The target was an HPr family phosphocarrier protein from a Planctomycetales bacterium.

Target sequence: MASKSGSRIVTVTNPEGLHLRPANALASLAKDFSSAVQVSHRGETVDGKSIMSLATLGAGQGVRLTIFATGEDAEEALDAIEALFADGFGENHDQTQETNQTQVGNDP

Starting nanobody, numbered sequentially along the chain: EVQLVESGGGLVQPGGSLRLSCTASGMILRILMMGWYRQAPGNQRELAATIYTNGKTTYADSVKGRFTISRDKNTVYLQMNSLKPEDTAVYYCHLIAYPSLYDVKAYWGQGTQVTVSS

All structures and binding outcomes described here came from computation rather than measurement.

## Variant 1: Tyr102His

Tyr102, in the binder's CDR3, lay against target Arg21 and hydrogen-bonded to Asn24 through backbone atoms. Incorporating Tyr102His was predicted to leave affinity about the same, so the starting design remained the running best. Histidine touched and hydrogen-bonded to Arg21 but lost Asn24. As the binder shifted, its Lys105 gained a salt bridge to target Asp32 and its Tyr98 left target Leu84, so gains and losses may have cancelled.

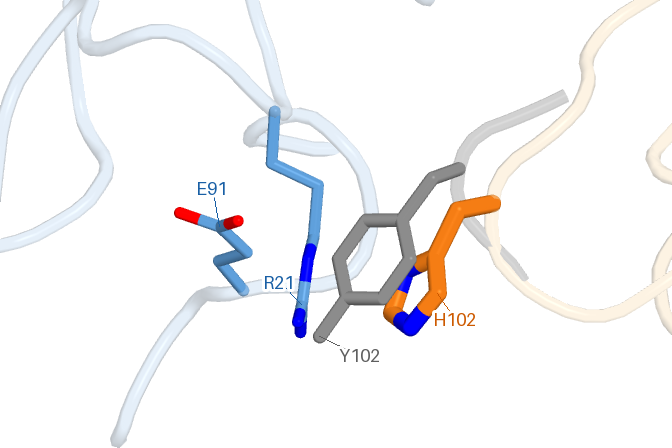
Tyr102His beside target Arg21 and Glu91, with the old side chain gray, the new one orange and target residues blue. Throughout, dashed lines are the polar contacts of just the one model drawn; the text follows the consensus of the predictions, so the two can differ.

## Variant 2: Arg30Val/Lys105Gly

Arg30 in CDR1 formed a salt bridge with target Asp87 and a hydrogen bond with His93, while Lys105 in CDR3 only grazed target Ser28, Leu29 and Asp32. Predicted affinity for the Arg30Val/Lys105Gly variant fell sharply. No reliable complex emerged. Losing the salt bridge was a plausible cause, but glycine could also have loosened CDR3.

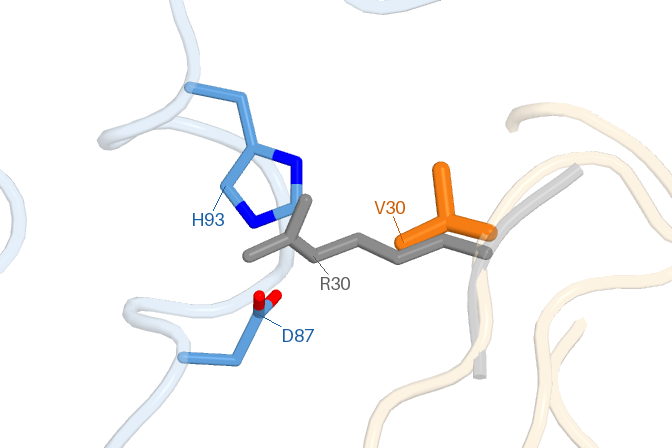
Arg30Val with target Asp87 and His93.

## Variant 3: Leu32Ala

Leu32 in CDR1 rested against target Ala83, Leu84 and Asp87. Carrying Leu32Ala, the binder was greatly improved in predicted binding and became the running best. Alanine touched only Asp87, but the binder settled differently, bringing its Met33, Arg30 and Gln44 to target Ala83, Gly90 and Lys4, respectively, while giving up contacts with Ser28 and Asp32. Leucine had probably been too bulky to let the nanobody sit well against this helix.

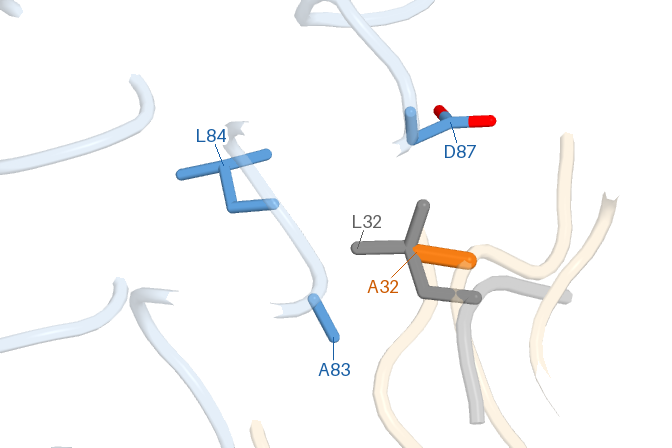
Leu32Ala with target Ala83, Leu84 and Asp87.

## Variant 4: Tyr102Trp

In the running best, binder Tyr102 touched target Arg21 and shared a main-chain hydrogen bond with Ala25. Incorporating Tyr102Trp was predicted to boost affinity, and the replacement was kept. Tryptophan preserved both interactions, spread across Leu20 and Asn24, and added a backbone hydrogen bond with Asn24. Its double ring likely helped by covering more of the helix than tyrosine or histidine could.

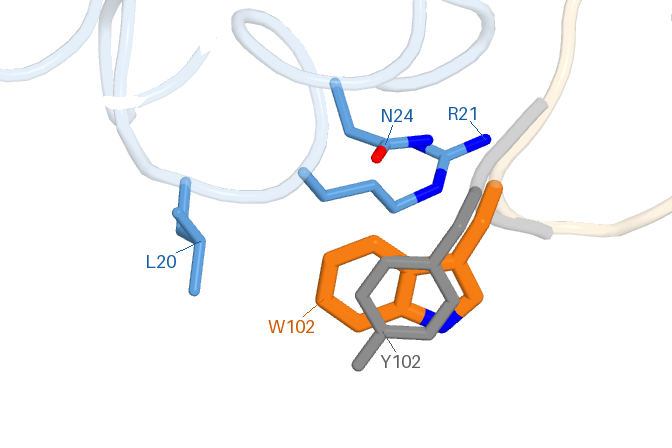
Tyr102Trp with target Leu20, Arg21 and Asn24.

## Variant 5: Arg30Tyr

Binder Arg30 now touched target Gly90 as well as pairing with Asp87. Predicted affinity for the Arg30Tyr variant went down. Tyrosine reached both residues and hydrogen-bonded to Asp87, but the salt bridge was gone, and binder Tyr98 lost its own bond to that aspartate. A neutral hydroxyl appeared to be an incomplete substitute for a positive charge.

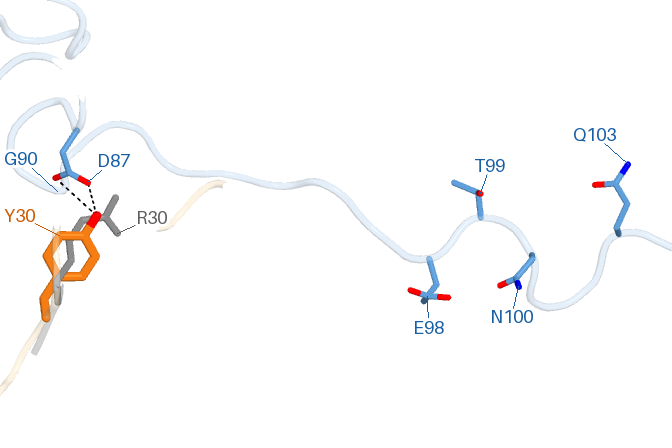
Arg30Tyr with target Asp87, Gly90 and nearby residues including Glu98.

## Variant 6: Leu29Pro

The binder's Leu29, in CDR1, made no consistent contact with the target. Carrying Leu29Pro, the binder was severely impaired in predicted binding relative to the running best. Proline made no steady contact either, so direct interactions did not explain the loss. The binder moved, however, and proline's constrained backbone may have distorted the loop that presented Arg30 and Ala32.

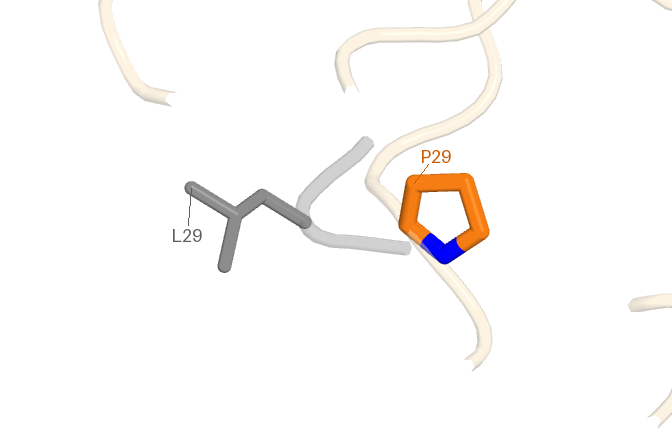
Leu29Pro in the binder, with no target residue near enough to be drawn.

## Variant 7: Tyr98Ser

Tyr98 in CDR3 nestled against target Leu84 and Phe89 and hydrogen-bonded to Asp87 and the backbone of Gly90. Incorporating Tyr98Ser was predicted to reduce affinity. Serine held none of these contacts, and binder Trp102 lost its main-chain bond to target Ala25. Although serine also has a hydroxyl, it was presumably too short to reach the polar partners or cover the hydrophobic ones.

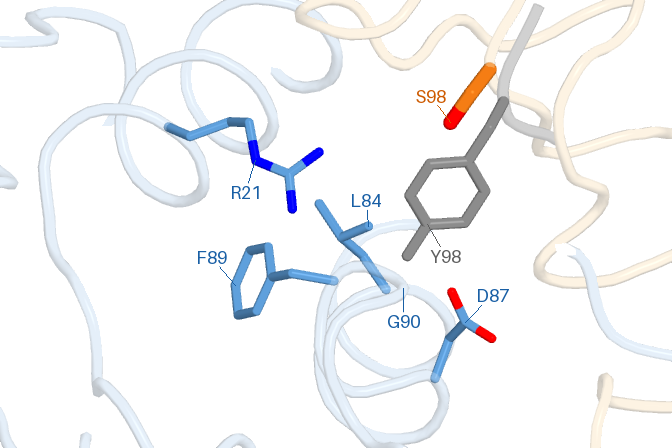
Tyr98Ser with target Arg21, Leu84, Asp87, Phe89 and Gly90.

## Variant 8: Ile96Leu/Leu101Ser

Within CDR3, Ile96 touched target Leu29 and Ala80, and Leu101 made a backbone hydrogen bond with target Arg21. Predicted affinity for the Ile96Leu/Leu101Ser variant declined. Leu96 extended its contacts to Ala83 and Leu84, and Ser101 kept the backbone bond, but the binder shifted and its Lys105 no longer lay against target Asp32. The wider contacts evidently did not ensure a better fit, though neither replacement could be singled out.

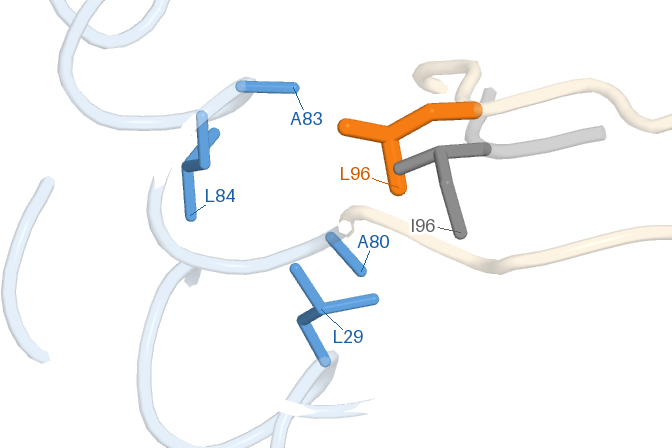
Ile96Leu with target Leu29, Ala80, Ala83 and Leu84.

## Variant 9: Tyr98Asn/Val104Leu

Binder Tyr98 engaged target Leu84, Asp87, Phe89 and Gly90. Val104, also in CDR3, sat among target Ala25, Leu29 and Leu84, with backbone hydrogen bonds to Ser28 and Leu29. Carrying Tyr98Asn/Val104Leu, the binder was predicted to bind far more weakly than the running best. It could not be placed on the target with confidence. Asparagine lacked the ring and leucine may have crowded valine's site, so either or both could have been responsible.

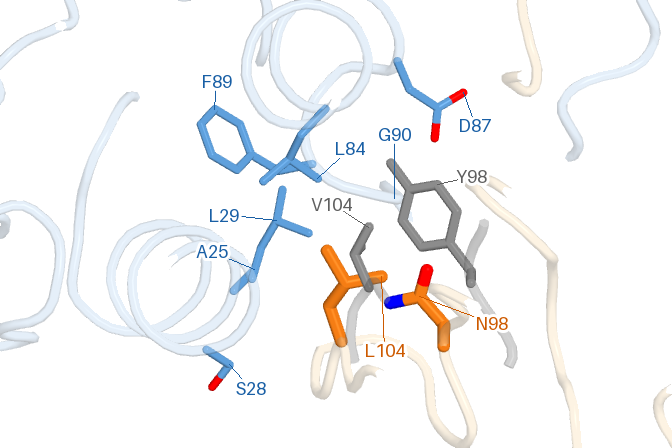
Tyr98Asn/Val104Leu with target Ala25, Ser28, Leu29, Leu84, Asp87, Phe89 and Gly90.

## Variant 10: Leu101Ile

Binder Leu101 met the target through its backbone hydrogen bond with Arg21. Incorporating Leu101Ile was predicted not to alter affinity appreciably, and leucine was retained. Isoleucine made the same bond, as serine had. An interaction made by the main chain probably depended little on which leucine isomer was attached.

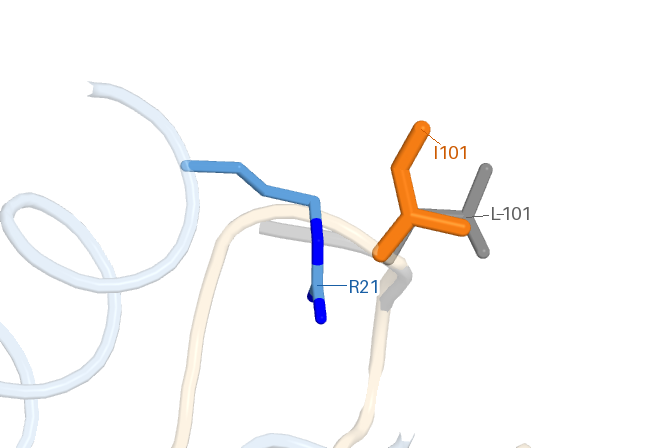
Leu101Ile with target Arg21.

## Variant 11: Trp102His/Lys105Asn

Binder Trp102 covered target Leu20, Arg21 and Asn24, and Lys105 formed a salt bridge with target Asp32. Predicted affinity for the Trp102His/Lys105Asn variant dropped. Histidine kept only the backbone bond with Asn24, while asparagine reached Asp32 with a neutral hydrogen bond. Both the smaller ring and the missing charge may have contributed.

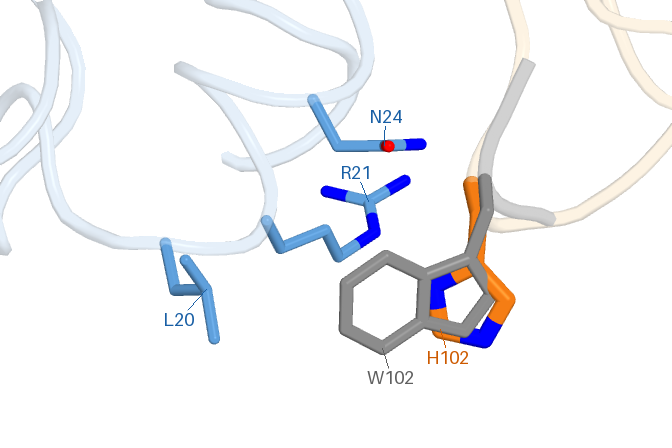
Trp102His with target Leu20, Arg21 and Asn24.

## Variant 12: Ala32Tyr

Ala32 in CDR1 touched only target Asp87. Carrying Ala32Tyr, the binder was much poorer than the running best in predicted binding. The model gave no dependable arrangement of the two proteins. With alanine favored over both leucine and tyrosine, the simplest inference was that the target helix left little room here.

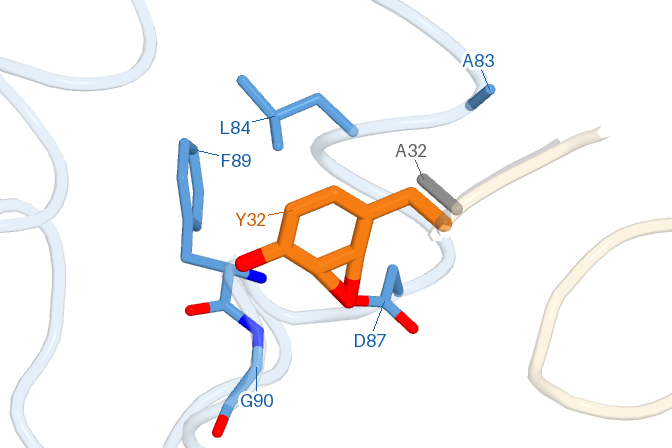
Ala32Tyr with target Ala83, Leu84, Asp87, Phe89 and Gly90.

## Variant 13: Tyr98Leu

Binder Tyr98 combined nonpolar contacts at target Leu84 and Phe89 with hydrogen bonds at Asp87 and Gly90. Incorporating Tyr98Leu was predicted to reduce affinity greatly. Leucine merely brushed Arg21, Leu84 and Phe89 and made neither bond, and binder Trp102 again lost its link to target Ala25. The site seemed to need both a long ring and a polar tip, although the contacts did not explain why leucine fared worse than serine.

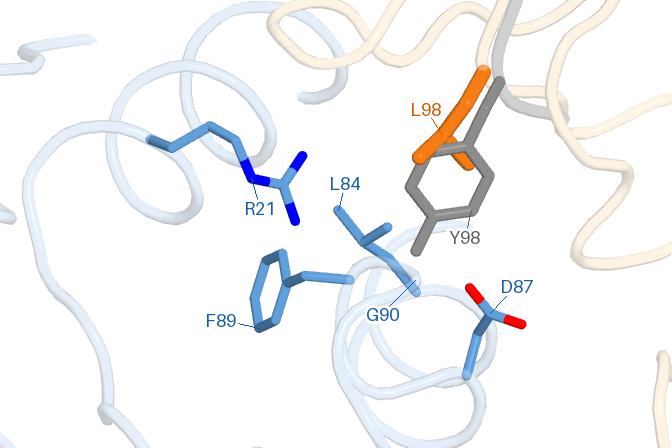
Tyr98Leu with target Arg21, Leu84, Asp87, Phe89 and Gly90.

## Variant 14: Leu29Pro/Tyr52Phe

Binder Leu29 had no steady partner on the target, whereas Tyr52 in CDR2 lay over target Ala83 and Ala86. Predicted affinity for the Leu29Pro/Tyr52Phe variant fell steeply. Phenylalanine kept both alanine contacts, but the binder moved, and its Trp102 and Val104 lost their main-chain bonds to target Ala25 and Leu29. Leu29Pro alone had produced a large loss, making proline the likelier cause and leaving the effect of Tyr52Phe unresolved.

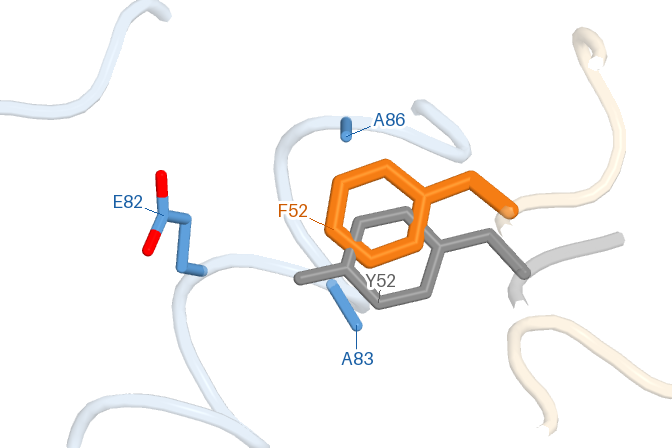
Tyr52Phe with target Glu82, Ala83 and Ala86.

## Variant 15: Val104Asp

Binder Val104 occupied the nonpolar patch formed by target Ala25, Leu29 and Leu84. Carrying Val104Asp, the binder was heavily impaired in predicted binding compared with the running best. No trustworthy binding mode was found. Aspartate is close to valine in size, so the likely problem was burying a carboxylate among side chains that could not replace its hydrogen bonds to water.

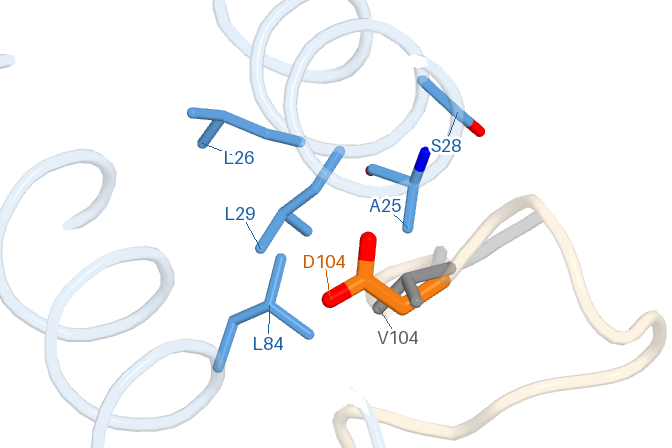
Val104Asp laid onto the running best's pose, with target Ala25, Leu26, Ser28, Leu29 and Leu84.

## Variant 16: Thr53Ser/Asp103Arg

Thr53 in CDR2 hydrogen-bonded to target Asp87, and Asp103 in CDR3 to target Asn24. Incorporating Thr53Ser/Asp103Arg was predicted to raise affinity, and both replacements entered the running best. Serine preserved the Asp87 bond, while arginine lay against Ser28 instead of bonding to Asn24. Elsewhere, binder Arg45 gained a salt bridge to target Glu76, and Leu101 came to rest on target Arg21. Added positive charge may have suited this largely acidic face, but Arg103 formed no salt bridge, and the credit could not be divided between the replacements.

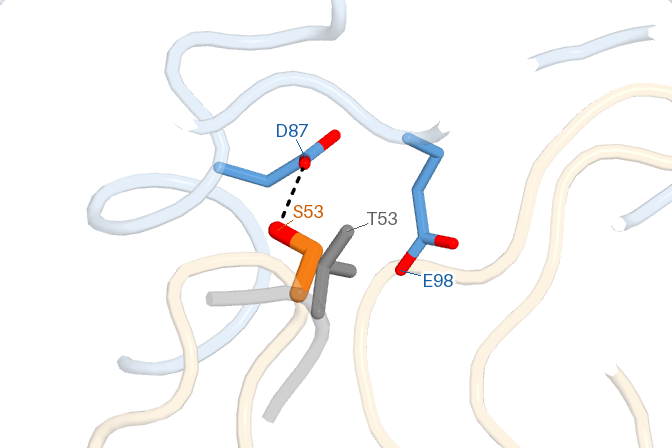
Thr53Ser with target Asp87 and Glu98.

## Variant 17: Ile96Met/Trp102Gln

Binder Ile96 contacted target Leu29 and Ala80, while Trp102 spanned Leu20, Arg21 and Asn24 and bonded to the Ala25 backbone. Predicted affinity for the Ile96Met/Trp102Gln variant went down markedly. Methionine added Ala83, but glutamine touched only Arg21, and neighboring binder residues 101, 103 and 104 each lost an interaction. Removing the broad ring may have unseated this stretch of CDR3, although methionine could have shared in the effect.

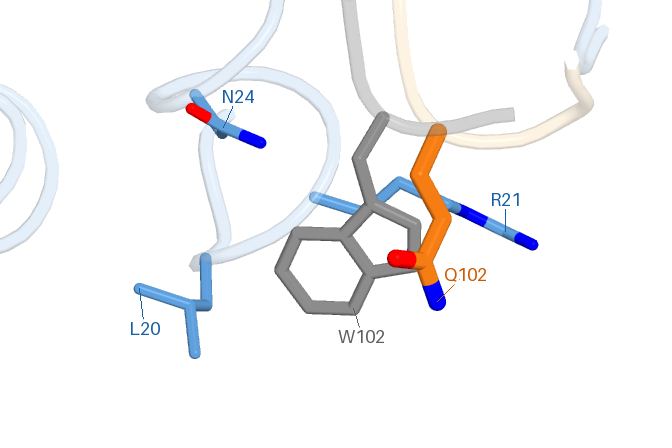
Trp102Gln with target Leu20, Arg21 and Asn24.

## Variant 18: Arg30Val

Binder Arg30 still paired with target Asp87 and touched Gly90. Carrying Arg30Val, the binder was far weaker in predicted binding than the running best. Valine scarcely reached Asp87, and the binder shifted. This replacement alone was therefore enough for a large loss. Tyrosine, which kept the reach but not the charge, had cost less, suggesting that both properties mattered.

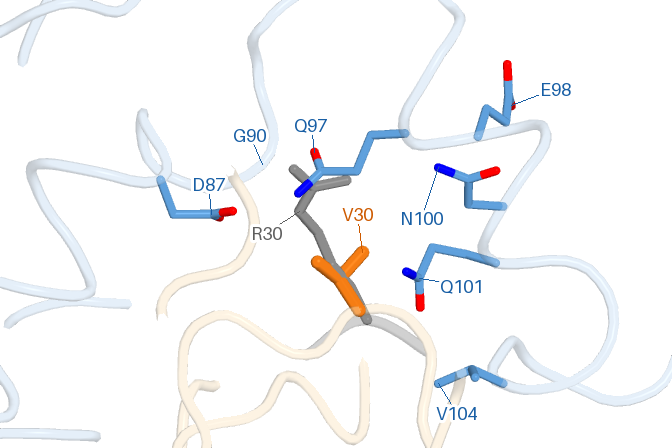
Arg30Val with target Asp87, Gly90 and nearby residues including Gln97 and Glu98.

## What the predictions favored

The best design overall was variant 16, which carried Leu32Ala/Thr53Ser/Tyr102Trp/Asp103Arg. Its complex was modelled with confidence, and its predicted binding was far better than that of the starting nanobody.

Final sequence: EVQLVESGGGLVQPGGSLRLSCTASGMILRIAMMGWYRQAPGNQRELAATIYSNGKTTYADSVKGRFTISRDKNTVYLQMNSLKPEDTAVYYCHLIAYPSLWRVKAYWGQGTQVTVSS

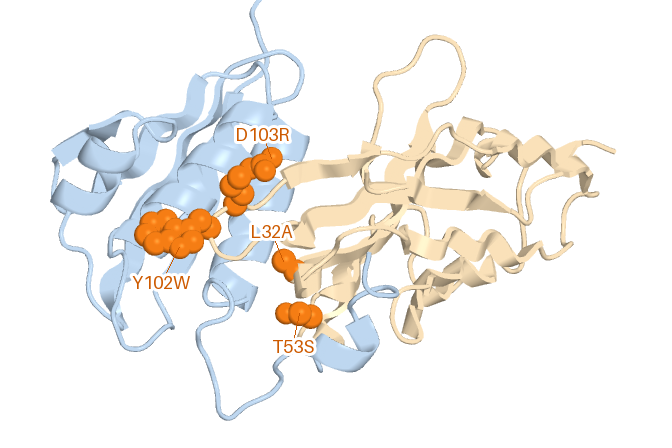
The final complex, with the target pale blue, the binder pale orange and side chains that differ from the start shown as orange spheres.

Around target Asp87, the predictions favored a long, positive side chain at binder position 30, a small one at 32, and tyrosine at 98, where the ring met target Leu84 and Phe89 and the residue also made hydrogen bonds. On the helix running from target Leu20 to Asp32, they favored a broad aromatic ring at binder position 102 and a compact hydrophobic residue at 104, alongside the backbone hydrogen bonds of CDR3.

Binder Ile96, Ser53, Arg103 and Lys105 also contributed contacts, but were changed only in pairs, so their individual worth remained uncertain. Position 101 accepted either leucine or isoleucine. The features to avoid, according to the predictions, were bulk at binder position 32, proline at 29, a buried negative charge at 104, and the loss of the charge at 30 or the phenol ring at 98.